Designing an antibody Fv against an HxsD-like protein from Myxococcota

Target sequence: MIELRFDPELYSAEAIEGALVLYGDFAELSLDKQVDAYVVRLASRGEHPEQVLADEFANYCLGATIETRPD

Starting Fv, heavy-chain and light-chain variable domains: VH: EVQLQQSGAELVRPGASVKLSCTASGFTVSVPEIHWVKQRPEQGLEWIGRIFIALGDTEYDPSFQGKATITADTSSNTAYLELSSLTSEDTAVYYCTRPNYIGYNAFVYWGQGTSVTVSS VL: DIQMTQSPASLSASVGETVTITCRASGNINNRLAWYQQKQGKSPQLLVYNADNLADGVPSRFSGSGSGTQYSLKINSLQPEDFGSYYCQHANYGSPLTFGGGTKLEVK

Predicted structure:
């Protein structure tokens, strides 16, 4: 199990929620919205290494946040 | 500039194989997935399959199982489509495309297409 | 497997007319439907996603509608640049994506 922490001032909850759907076939995932963090807990379903999934999840959340940011 | 750059046109013989490439560039972060779409002359669009580049994880339309093989090179942000045992039915333009990052599942970015002609 | 039935296969119309293209899914796709325009010799371009959301830069004369298994693309007051081919696509993850058979929109 890997824990990822996302700063709510930098990341959108919508981006993280999209990533939960996309990566759900590869990992068991949960999101806890705390005052100072979006906390994601990730456990690989066994097909892919857990650290690789965590890195890809975080990269997706960053990309999705950037792509949907209002400017 | 964000873009999906595809490899050049191919003229190949029946029974041969061909390997097409699609390189993602200009995106702020690595592109997680690439999809491939086939279009025969004067015909519609057919989804072939997709790959998650860093995972190497693939999914195919059942009609392309055994015909198409999708692979990727994470270090170059490149996806590949290999077509085996080519016939005239494989003569088509092949597009790579990717969806928006967030949950629309609609293809926002398209490559320019690669023409494959199978001729004896 | 969700199959998409698109109609009509071809359509002739004049500049200034309003046209409607329809797409029926073989099962409920929960508004996960996209519309694409493709001009001769060009890559497809996204027009509509999630049934009724216009993609960035798409003129407001285009609109999508529908729910469940029945969806439509409407083009008000056709312009010369609107002639070409149109495709619907169901966009659910977890199943193979499929396109409709296409509609060729030609000038009358």
């Amino acid at each position: 199990m890997i824990e990822l922490r996302f700063d709510p001032e930098l990341y959108s909850a919508e981006a993280i929620e999209g990533a939960l759907v996309l990566y759900g076939d590869f990992a068991e995932l949960s999101l806890d919205k705390q005052v100072d963090a979006y906390v994601v807990r990730l456990a690989s379903r066994g097909e892919h290494p857990e650290q690789v999934l965590a890195d890809e999840f975080a990269n997706y959340c960053l990309g999705a946040t950037i792509e949907t940011r209002p400017d | 500039e964000v873009q999906l750059q595809q490899s050049g046109a191919e003229l190949v013989r029946p029974g041969a194989s061909v390997k097409l490439s699609c390189t993602a560039s200009g995106f702020t972060v690595s592109v997680p997935e690439i999809h491939w779409v086939k279009q025969r002359p004067e015909q519609g669009l057919e989804w072939i399959g997709r790959i998650f580049i860093a995972l190497g994880d693939t999914e195919y339309d059942p009609s392309f199982q055994g015909k198409a093989t999708i692979t990727a090179d994470t270090s170059s942000n490149t996806a590949y489509l290999e077509l085996s045992s080519l016939t005239s039915e494989d003569t088509a333009v092949y597009y790579c495309t990717r969806p928006n990052y967030i949950g629309y599942n609609a293809f926002v970015y398209w490559g320019q297409g690669t023409s494959v002609t199978v001729s004896s | 497997d969700i199959q998409m039935t698109q109609s009509p296969a071809s359509l002739s119309a004049s500049v200034g007319e309003t046209v409607t293209i329809t797409c029926r899914a073989s099962g409920n796709i929960n508004n996960r439907l996209a519309w694409y325009q493709q001009k001769q010799g060009k890559s497809p371009q996204l027009l509509v996603y999630n049934a009724d959301n216009l993609a960035d830069g798409v003129p407001s004369r285009f609109s999508g509608s529908g729910s469940g298994t029945q969806y439509s693309l409407k083009i008000n007051s056709l312009q010369p640049e609107d002639f070409g081919s149109y495709y619907c696509q169901h966009a659910n993850y977890g199943s193979p994506l499929t396109f409709g058979g296409g509609t060729k929109l030609e000038v009358k």

The site is mostly helical. One stretch of the target supplies Val21, Leu22, Tyr23, Asp25 and Phe26, another runs from Val52 through Tyr60 to Glu67, and a loop adds Glu47 and His48. The starting Fv meets this surface mainly through its heavy-chain CDR loops. Residues are numbered sequentially along each chain, not by an antibody convention. All structures and outcomes here are computed, and no affinity has been measured.

Round 1. Heavy-chain Phe52Leu and Ile102Asn, with light-chain Tyr93Lys, rank higher than the start. The smaller Leu52 keeps the target's Leu22 and Phe26 but gives up Tyr23, and Asn102 drops isoleucine's contacts with target Ala15, Ala64 and Thr68. Light-chain residue 93 moves from target Leu22 to Val21, which heavy-chain Tyr104 now also touches. No single substitution can take the credit, and all three pass into the running best.

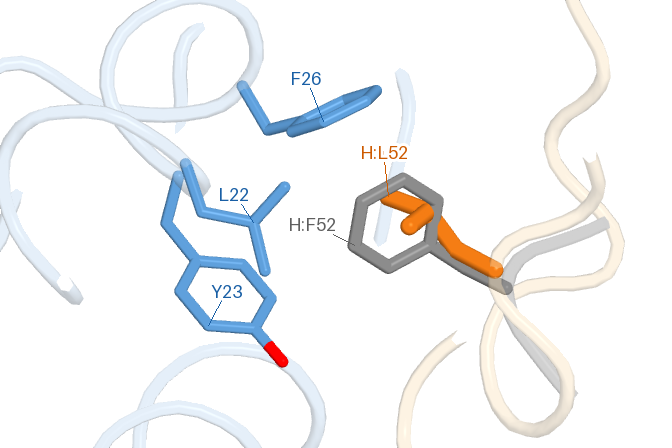
Heavy-chain Phe52Leu beside target Leu22, Tyr23 and Phe26, with the old side chain gray, the new one orange and target residues blue. Each close-up shows one of several predicted models, with close polar atoms joined by dashes; the description keeps to bonds found in a majority of the models.

Round 2. With heavy-chain Pro32Phe and Asp57Ser and light-chain Pro96Val, predicted binding is much weaker. Phe32 reaches the target's Asn59 as well as Tyr60, and Ser57 trades a likely repulsion from target Glu47 for a hydrogen bond to His48. Light-chain position 96 stays off the target. However, the Fv settles differently, and heavy-chain Ser30 loses its backbone hydrogen bond to target Asn59. Replacing the prolines may disturb loop shape, and the set is dropped.

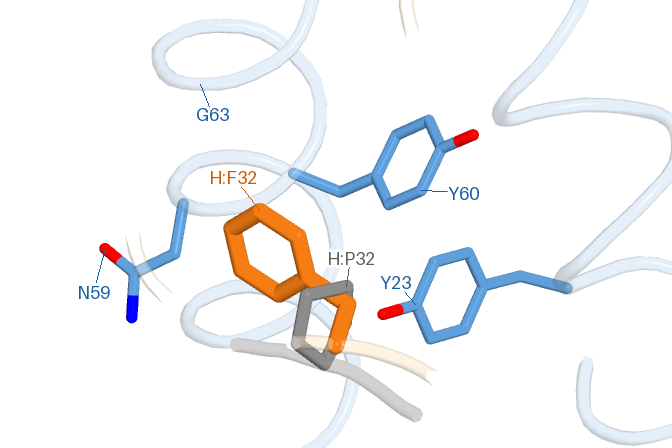
Heavy-chain Pro32Phe with target Tyr23, Asn59, Tyr60 and Gly63.

Round 3. Heavy-chain Glu33Pro and Phe107Leu rank better than the running best. Position 33 still lies against the target's Leu22, where nonpolar proline plausibly suits better than a charged glutamate, while 107 has no lasting target contact in either form. Heavy-chain Val29 shifts from target Leu62 and Gly63 to Asn59, and Ser30 settles against Asn59 and Tyr60. Both substitutions are kept. In this new running best, light-chain Lys93 also forms a salt bridge with target Asp25 and a hydrogen bond to the Val21 backbone.

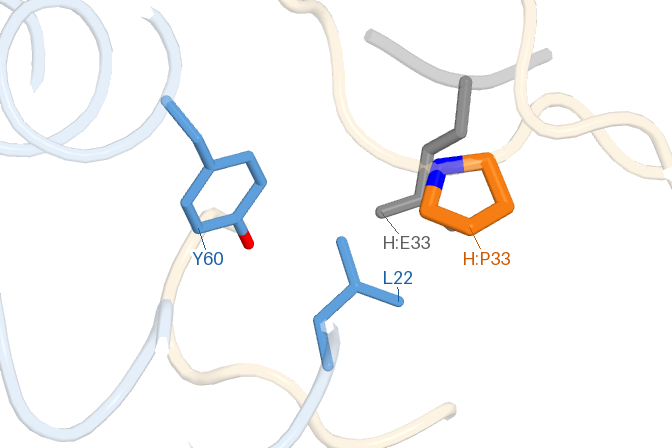
Heavy-chain Glu33Pro with target Leu22 and Tyr60.

Round 4. Heavy-chain Leu52Ile, Asp57Phe and Tyr101Trp make predicted affinity fall sharply. Ile52 loses the target's Leu22, and Phe57 stays against Phe26 without the acidic charge. Trp101 keeps tyrosine's contacts and adds a hydrogen bond to target Glu67. These apparent gains may be outweighed by heavy-chain Val29 and Ser30 losing their hold around target Asn59 and Tyr60. None is retained.

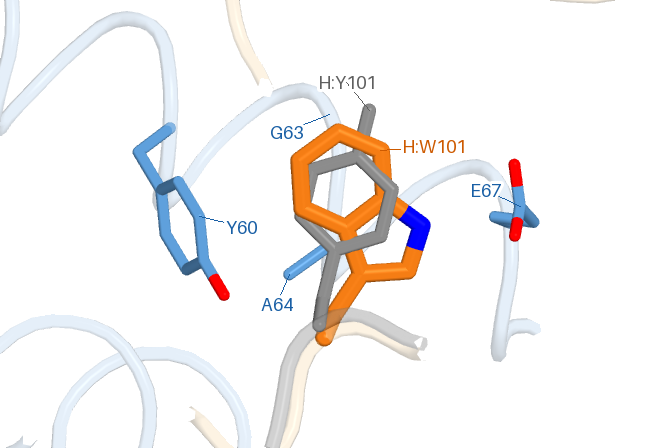
Heavy-chain Tyr101Trp with target Tyr60, Gly63, Ala64 and Glu67.

Round 5. The heavy-chain pair Tyr101Leu and Gly103Val is predicted to be very harmful. Leu101 still covers the target's Tyr60, Gly63, Ala64 and Glu67, but Val103 loses glycine's faint contacts with Gly18, Val21, Leu22 and Tyr60. Heavy-chain Ser30 and Pro32 also leave target Tyr60. The loop may need glycine's small size or flexibility, though this pair cannot show it. The running best stands.

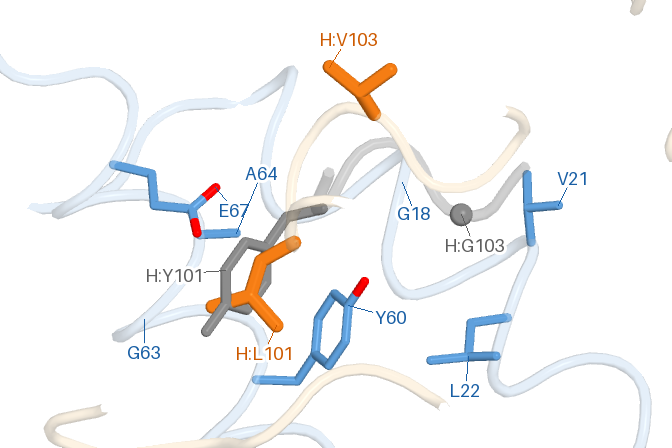
Heavy-chain Tyr101Leu and Gly103Val with target Gly18, Val21, Leu22, Tyr60, Gly63, Ala64 and Glu67.

Round 6. Heavy-chain Ser30Gln, Gly103Ala and Tyr109Asp rank far lower. Gln30 gives up the target's Asn59 and Tyr60, Ala103 loses glycine's light touch, and Asp109 no longer brushes target Glu67. The Fv moves, breaking the backbone hydrogen bond from heavy-chain Tyr101 to target Tyr60. Larger side chains at 30 and 103 may not fit the close approach to that ring. All three are discarded.

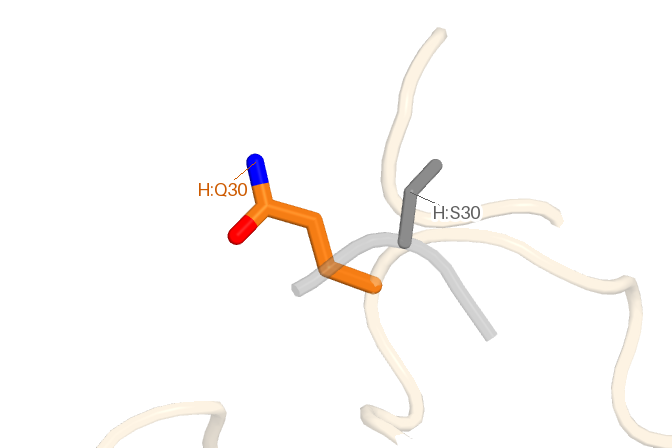
Heavy-chain Ser30Gln, with the old binder laid onto the new pose and no target residue near enough to draw.

Round 7. Predicted binding is weaker with heavy-chain Leu52Phe and Ala54Gly and light-chain Lys93Tyr. Phe52 regains the target's Tyr23, but Gly54, lacking alanine's methyl group, only grazes Glu56. Light-chain Tyr93 lies against target Val21 and Leu22 without lysine's salt bridge or hydrogen bond. That suggests polar pairing matters here, although the substitution is not isolated. The running best is unchanged.

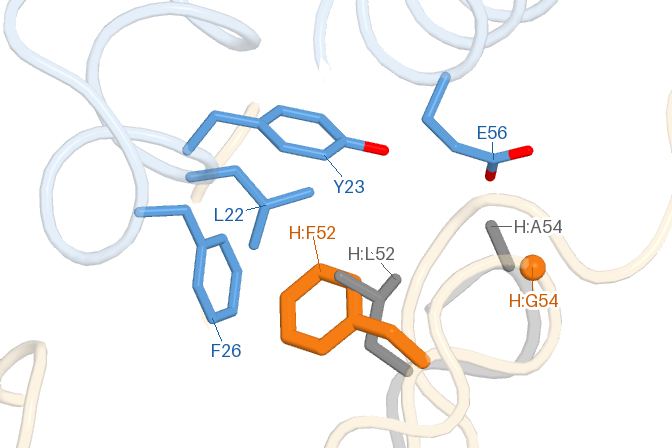
Heavy-chain Leu52Phe and Ala54Gly with target Leu22, Tyr23, Phe26 and Glu56.

Round 8. Heavy-chain Val29Thr and Tyr109Val are predicted to be harmless, ranking about level with the running best. Thr29, similar in shape to valine, touches the target's Leu62 instead of Asn59. Val109 loses a marginal contact with target Glu67, and heavy-chain Leu52 slips off Leu22. Both positions appear to have some latitude, but neither substitution is adopted.

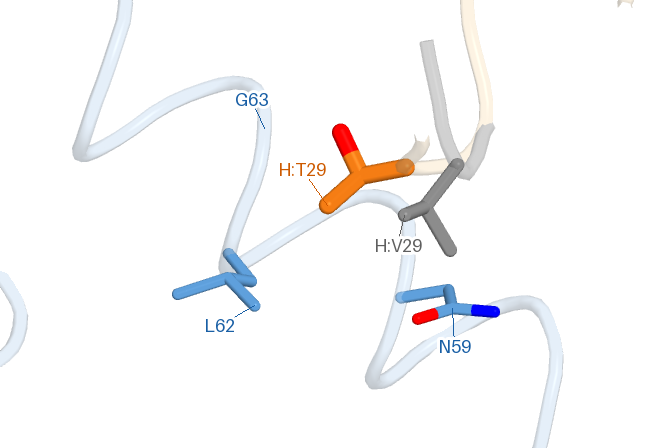
Heavy-chain Val29Thr with target Asn59, Leu62 and Gly63.

Round 9. Heavy-chain Tyr101Phe with Gly103Asp ranks worse. Phe101 preserves the ring's contacts and adds a backbone hydrogen bond to the target's Glu67. Asp103, like valine and alanine before it, loses glycine's contacts, and light-chain Lys93 loses its hydrogen bond to target Val21. A side chain at 103 is again a suspect, though the missing hydroxyl at 101 could contribute. The pair is set aside.

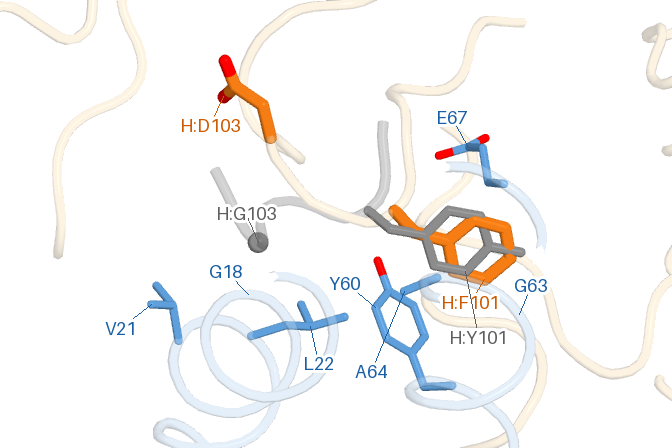
Heavy-chain Tyr101Phe and Gly103Asp with target Gly18, Val21, Leu22, Tyr60, Gly63, Ala64 and Glu67.

Round 10. Predicted affinity falls steeply with heavy-chain Arg98Lys and Tyr101Arg. Lys98 keeps the positive charge but not the salt bridge to the target's Glu67, perhaps for lack of reach. Arg101 retains target Tyr60 and Ala64 while losing Gly63, Glu67 and the backbone hydrogen bond. Light-chain Lys93 loses its polar bonds too. Charge alone seems insufficient, and neither substitution is kept.

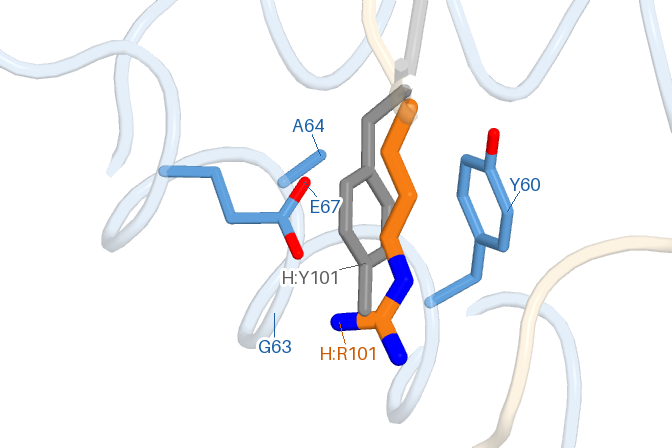
Heavy-chain Tyr101Arg with target Tyr60, Gly63, Ala64 and Glu67.

Round 11. Heavy-chain Phe27Tyr, Val29Ile and Arg98Ser together rank much worse. Ile29 extends to the target's Leu62 and Gly63, but Tyr27 leaves Ile66 and the short, neutral Ser98 makes no salt bridge to Glu67. Light-chain Lys93 also parts from target Asp25. As in round 10, the lost salt bridges are a plausible cause. The running best stays.

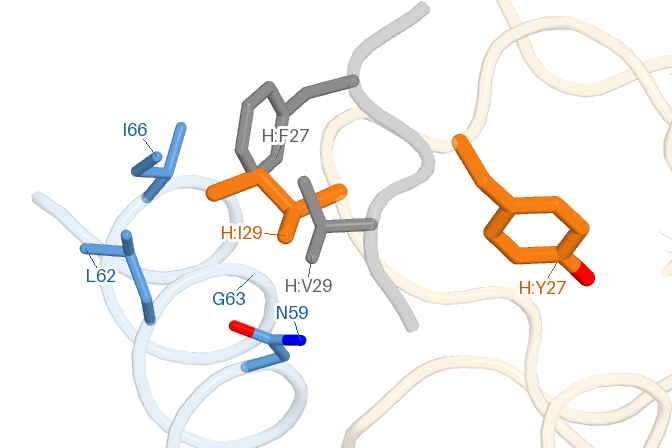
Heavy-chain Val29Ile and Phe27Tyr with target Asn59, Leu62, Gly63 and Ile66.

Round 12. Heavy-chain Leu55Val and Asp57Asn rank far below the running best. There, Leu55 nestles among the target's Phe26, His48, Leu53 and Glu56, and Asp57 rests against Phe26. The variant cannot be placed reliably on the target, so its contacts offer no explanation. Valine may be too short to fill leucine's space. Both substitutions are dropped.

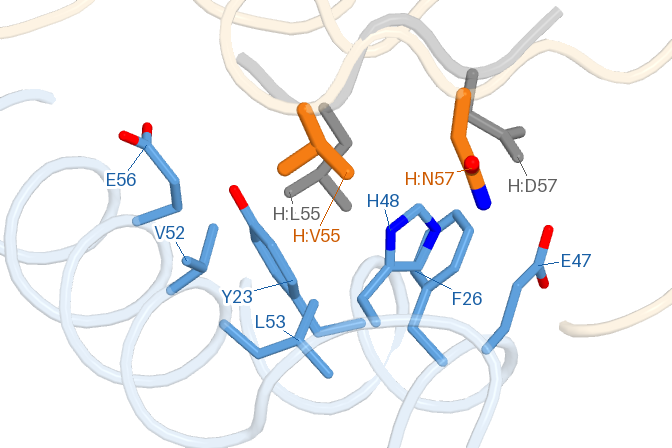
Heavy-chain Leu55Val and Asp57Asn with target Tyr23, Phe26, Glu47, His48, Val52, Leu53 and Glu56.

Round 13. Combining heavy-chain Leu52Phe and Ala54Ser leaves predicted binding far weaker. Phe52 again adds the target's Tyr23, and Ser54 forms a hydrogen bond to Glu56. Elsewhere, heavy-chain Ser30 loses target Tyr60 and heavy-chain Tyr104 loses Val21. The local contacts do not account for so large a drop, and the pair is not carried forward.

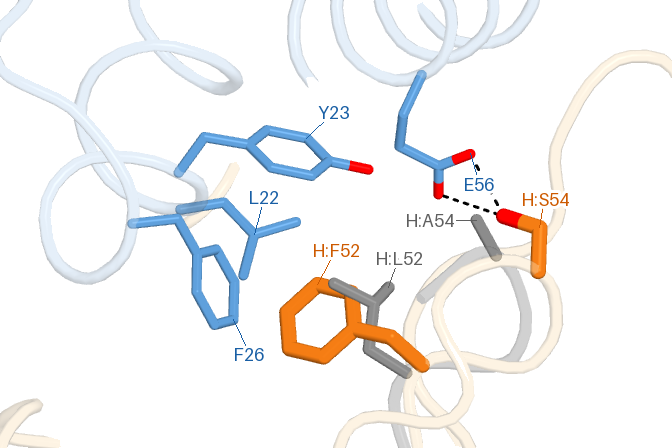
Heavy-chain Leu52Phe and Ala54Ser with target Leu22, Tyr23, Phe26 and Glu56.

Round 14. Heavy-chain Phe27Tyr, Leu55Phe and Tyr109Ala are predicted to be harmful. Tyr27 holds the target's Ile66 this time, while Ala109 no longer reaches Glu67. Phe55 exchanges target Phe26 for Tyr23, and heavy-chain Pro32 and Leu52 lose target Tyr60 and Leu22, respectively. The larger ring at 55 may displace its neighbors. Nothing is retained.

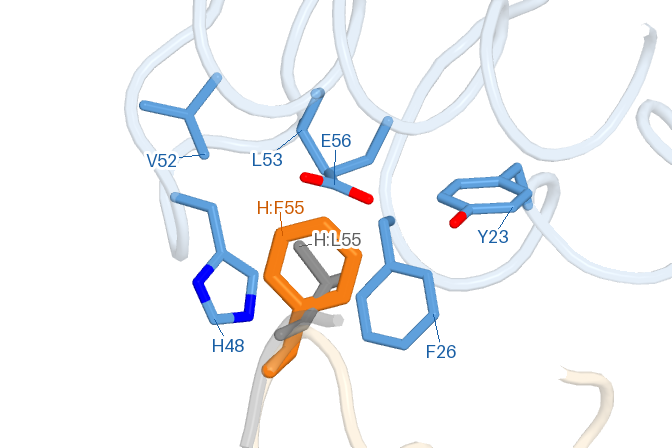
Heavy-chain Leu55Phe with target Tyr23, Phe26, His48, Val52, Leu53 and Glu56.

Round 15. Heavy-chain Leu55Phe with Asn102Gly ranks much lower. Here Phe55 keeps all of leucine's partners and adds the target's Tyr23, while Gly102, like asparagine, only skims the surface. Heavy-chain Ser30 gains hydrogen bonding to target Glu56, but heavy-chain Tyr101 loses its backbone bond to Tyr60 and light-chain Lys93 its bonds to Val21 and Asp25. These distant losses may outweigh the gains, and the running best remains.

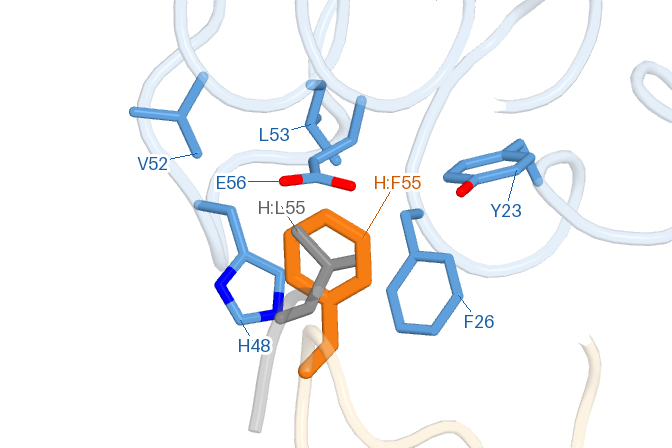
Heavy-chain Leu55Phe shown among target Tyr23, Phe26, His48, Val52, Leu53 and Glu56.

Round 16. With heavy-chain Phe27Lys, Tyr101Trp and Tyr109Asn, predicted affinity falls a long way. Lys27 leaves the target's hydrophobic Ile66, and Asn109 makes no lasting contact. Trp101 holds only target Ala64 and Glu67, and heavy-chain Ser30 and Pro32 also lose Tyr60. Uncovering that tyrosine plausibly contributes, and the set is discarded.

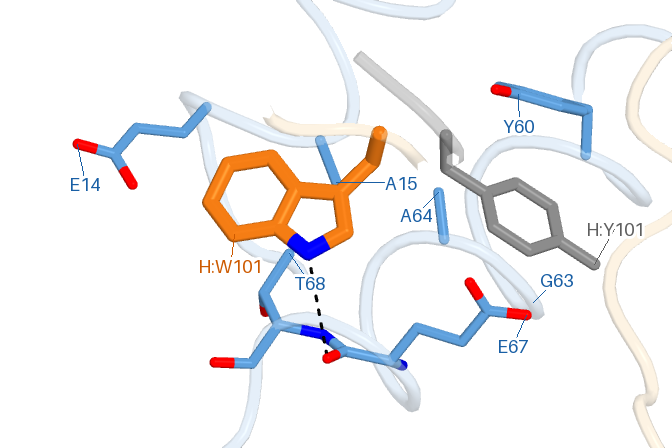
Heavy-chain Tyr101Trp with target Glu14, Ala15, Tyr60, Gly63, Ala64, Glu67 and Thr68.

The best design overall comes from round 3. It carries heavy-chain Glu33Pro, Phe52Leu, Ile102Asn and Phe107Leu and light-chain Tyr93Lys, ranks far higher than the start, and has a confidently predicted interface.

Final sequence: VH: EVQLQQSGAELVRPGASVKLSCTASGFTVSVPPIHWVKQRPEQGLEWIGRILIALGDTEYDPSFQGKATITADTSSNTAYLELSSLTSEDTAVYYCTRPNYNGYNALVYWGQGTSVTVSS VL: DIQMTQSPASLSASVGETVTITCRASGNINNRLAWYQQKQGKSPQLLVYNADNLADGVPSRFSGSGSGTQYSLKINSLQPEDFGSYYCQHANKGSPLTFGGGTKLEVK

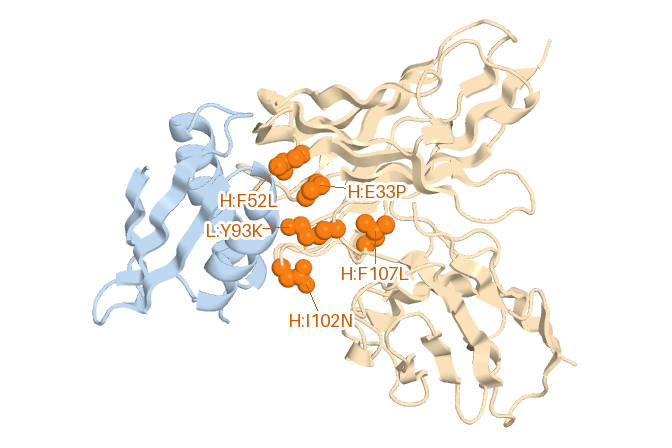
The whole final complex, with the target pale blue, the binder pale orange and side chains that differ from the start as orange spheres.

What does this target want? Every round changes several residues, so the preferences are inferences. Around the target's Tyr60, the predictions favor heavy-chain Tyr101 lying along the helix, a small Ser30, Pro32 and a glycine at 103. Against target Leu22, Phe26 and Leu53, they favor moderate nonpolar side chains, namely heavy-chain Pro33, Leu52 and Leu55, with Ala54 beside target Glu56. They also favor long basic residues at the edges, heavy-chain Arg98 for target Glu67 and light-chain Lys93 for target Asp25. Heavy-chain Phe27 covers target Ile66, while heavy-chain positions 29 and 109 allow some variation.

In the heavy chain, the predictions argue against replacing Tyr101 or Arg98, adding a side chain at 103, or putting aromatic rings at 52 and 55. Even heavy-chain Asp57, despite its like-charged neighbor Glu47 on the target, is never replaced in a design that ranks higher. Above all, avoid gaining a local contact at the cost of the hold on the target's Tyr60 or either salt bridge.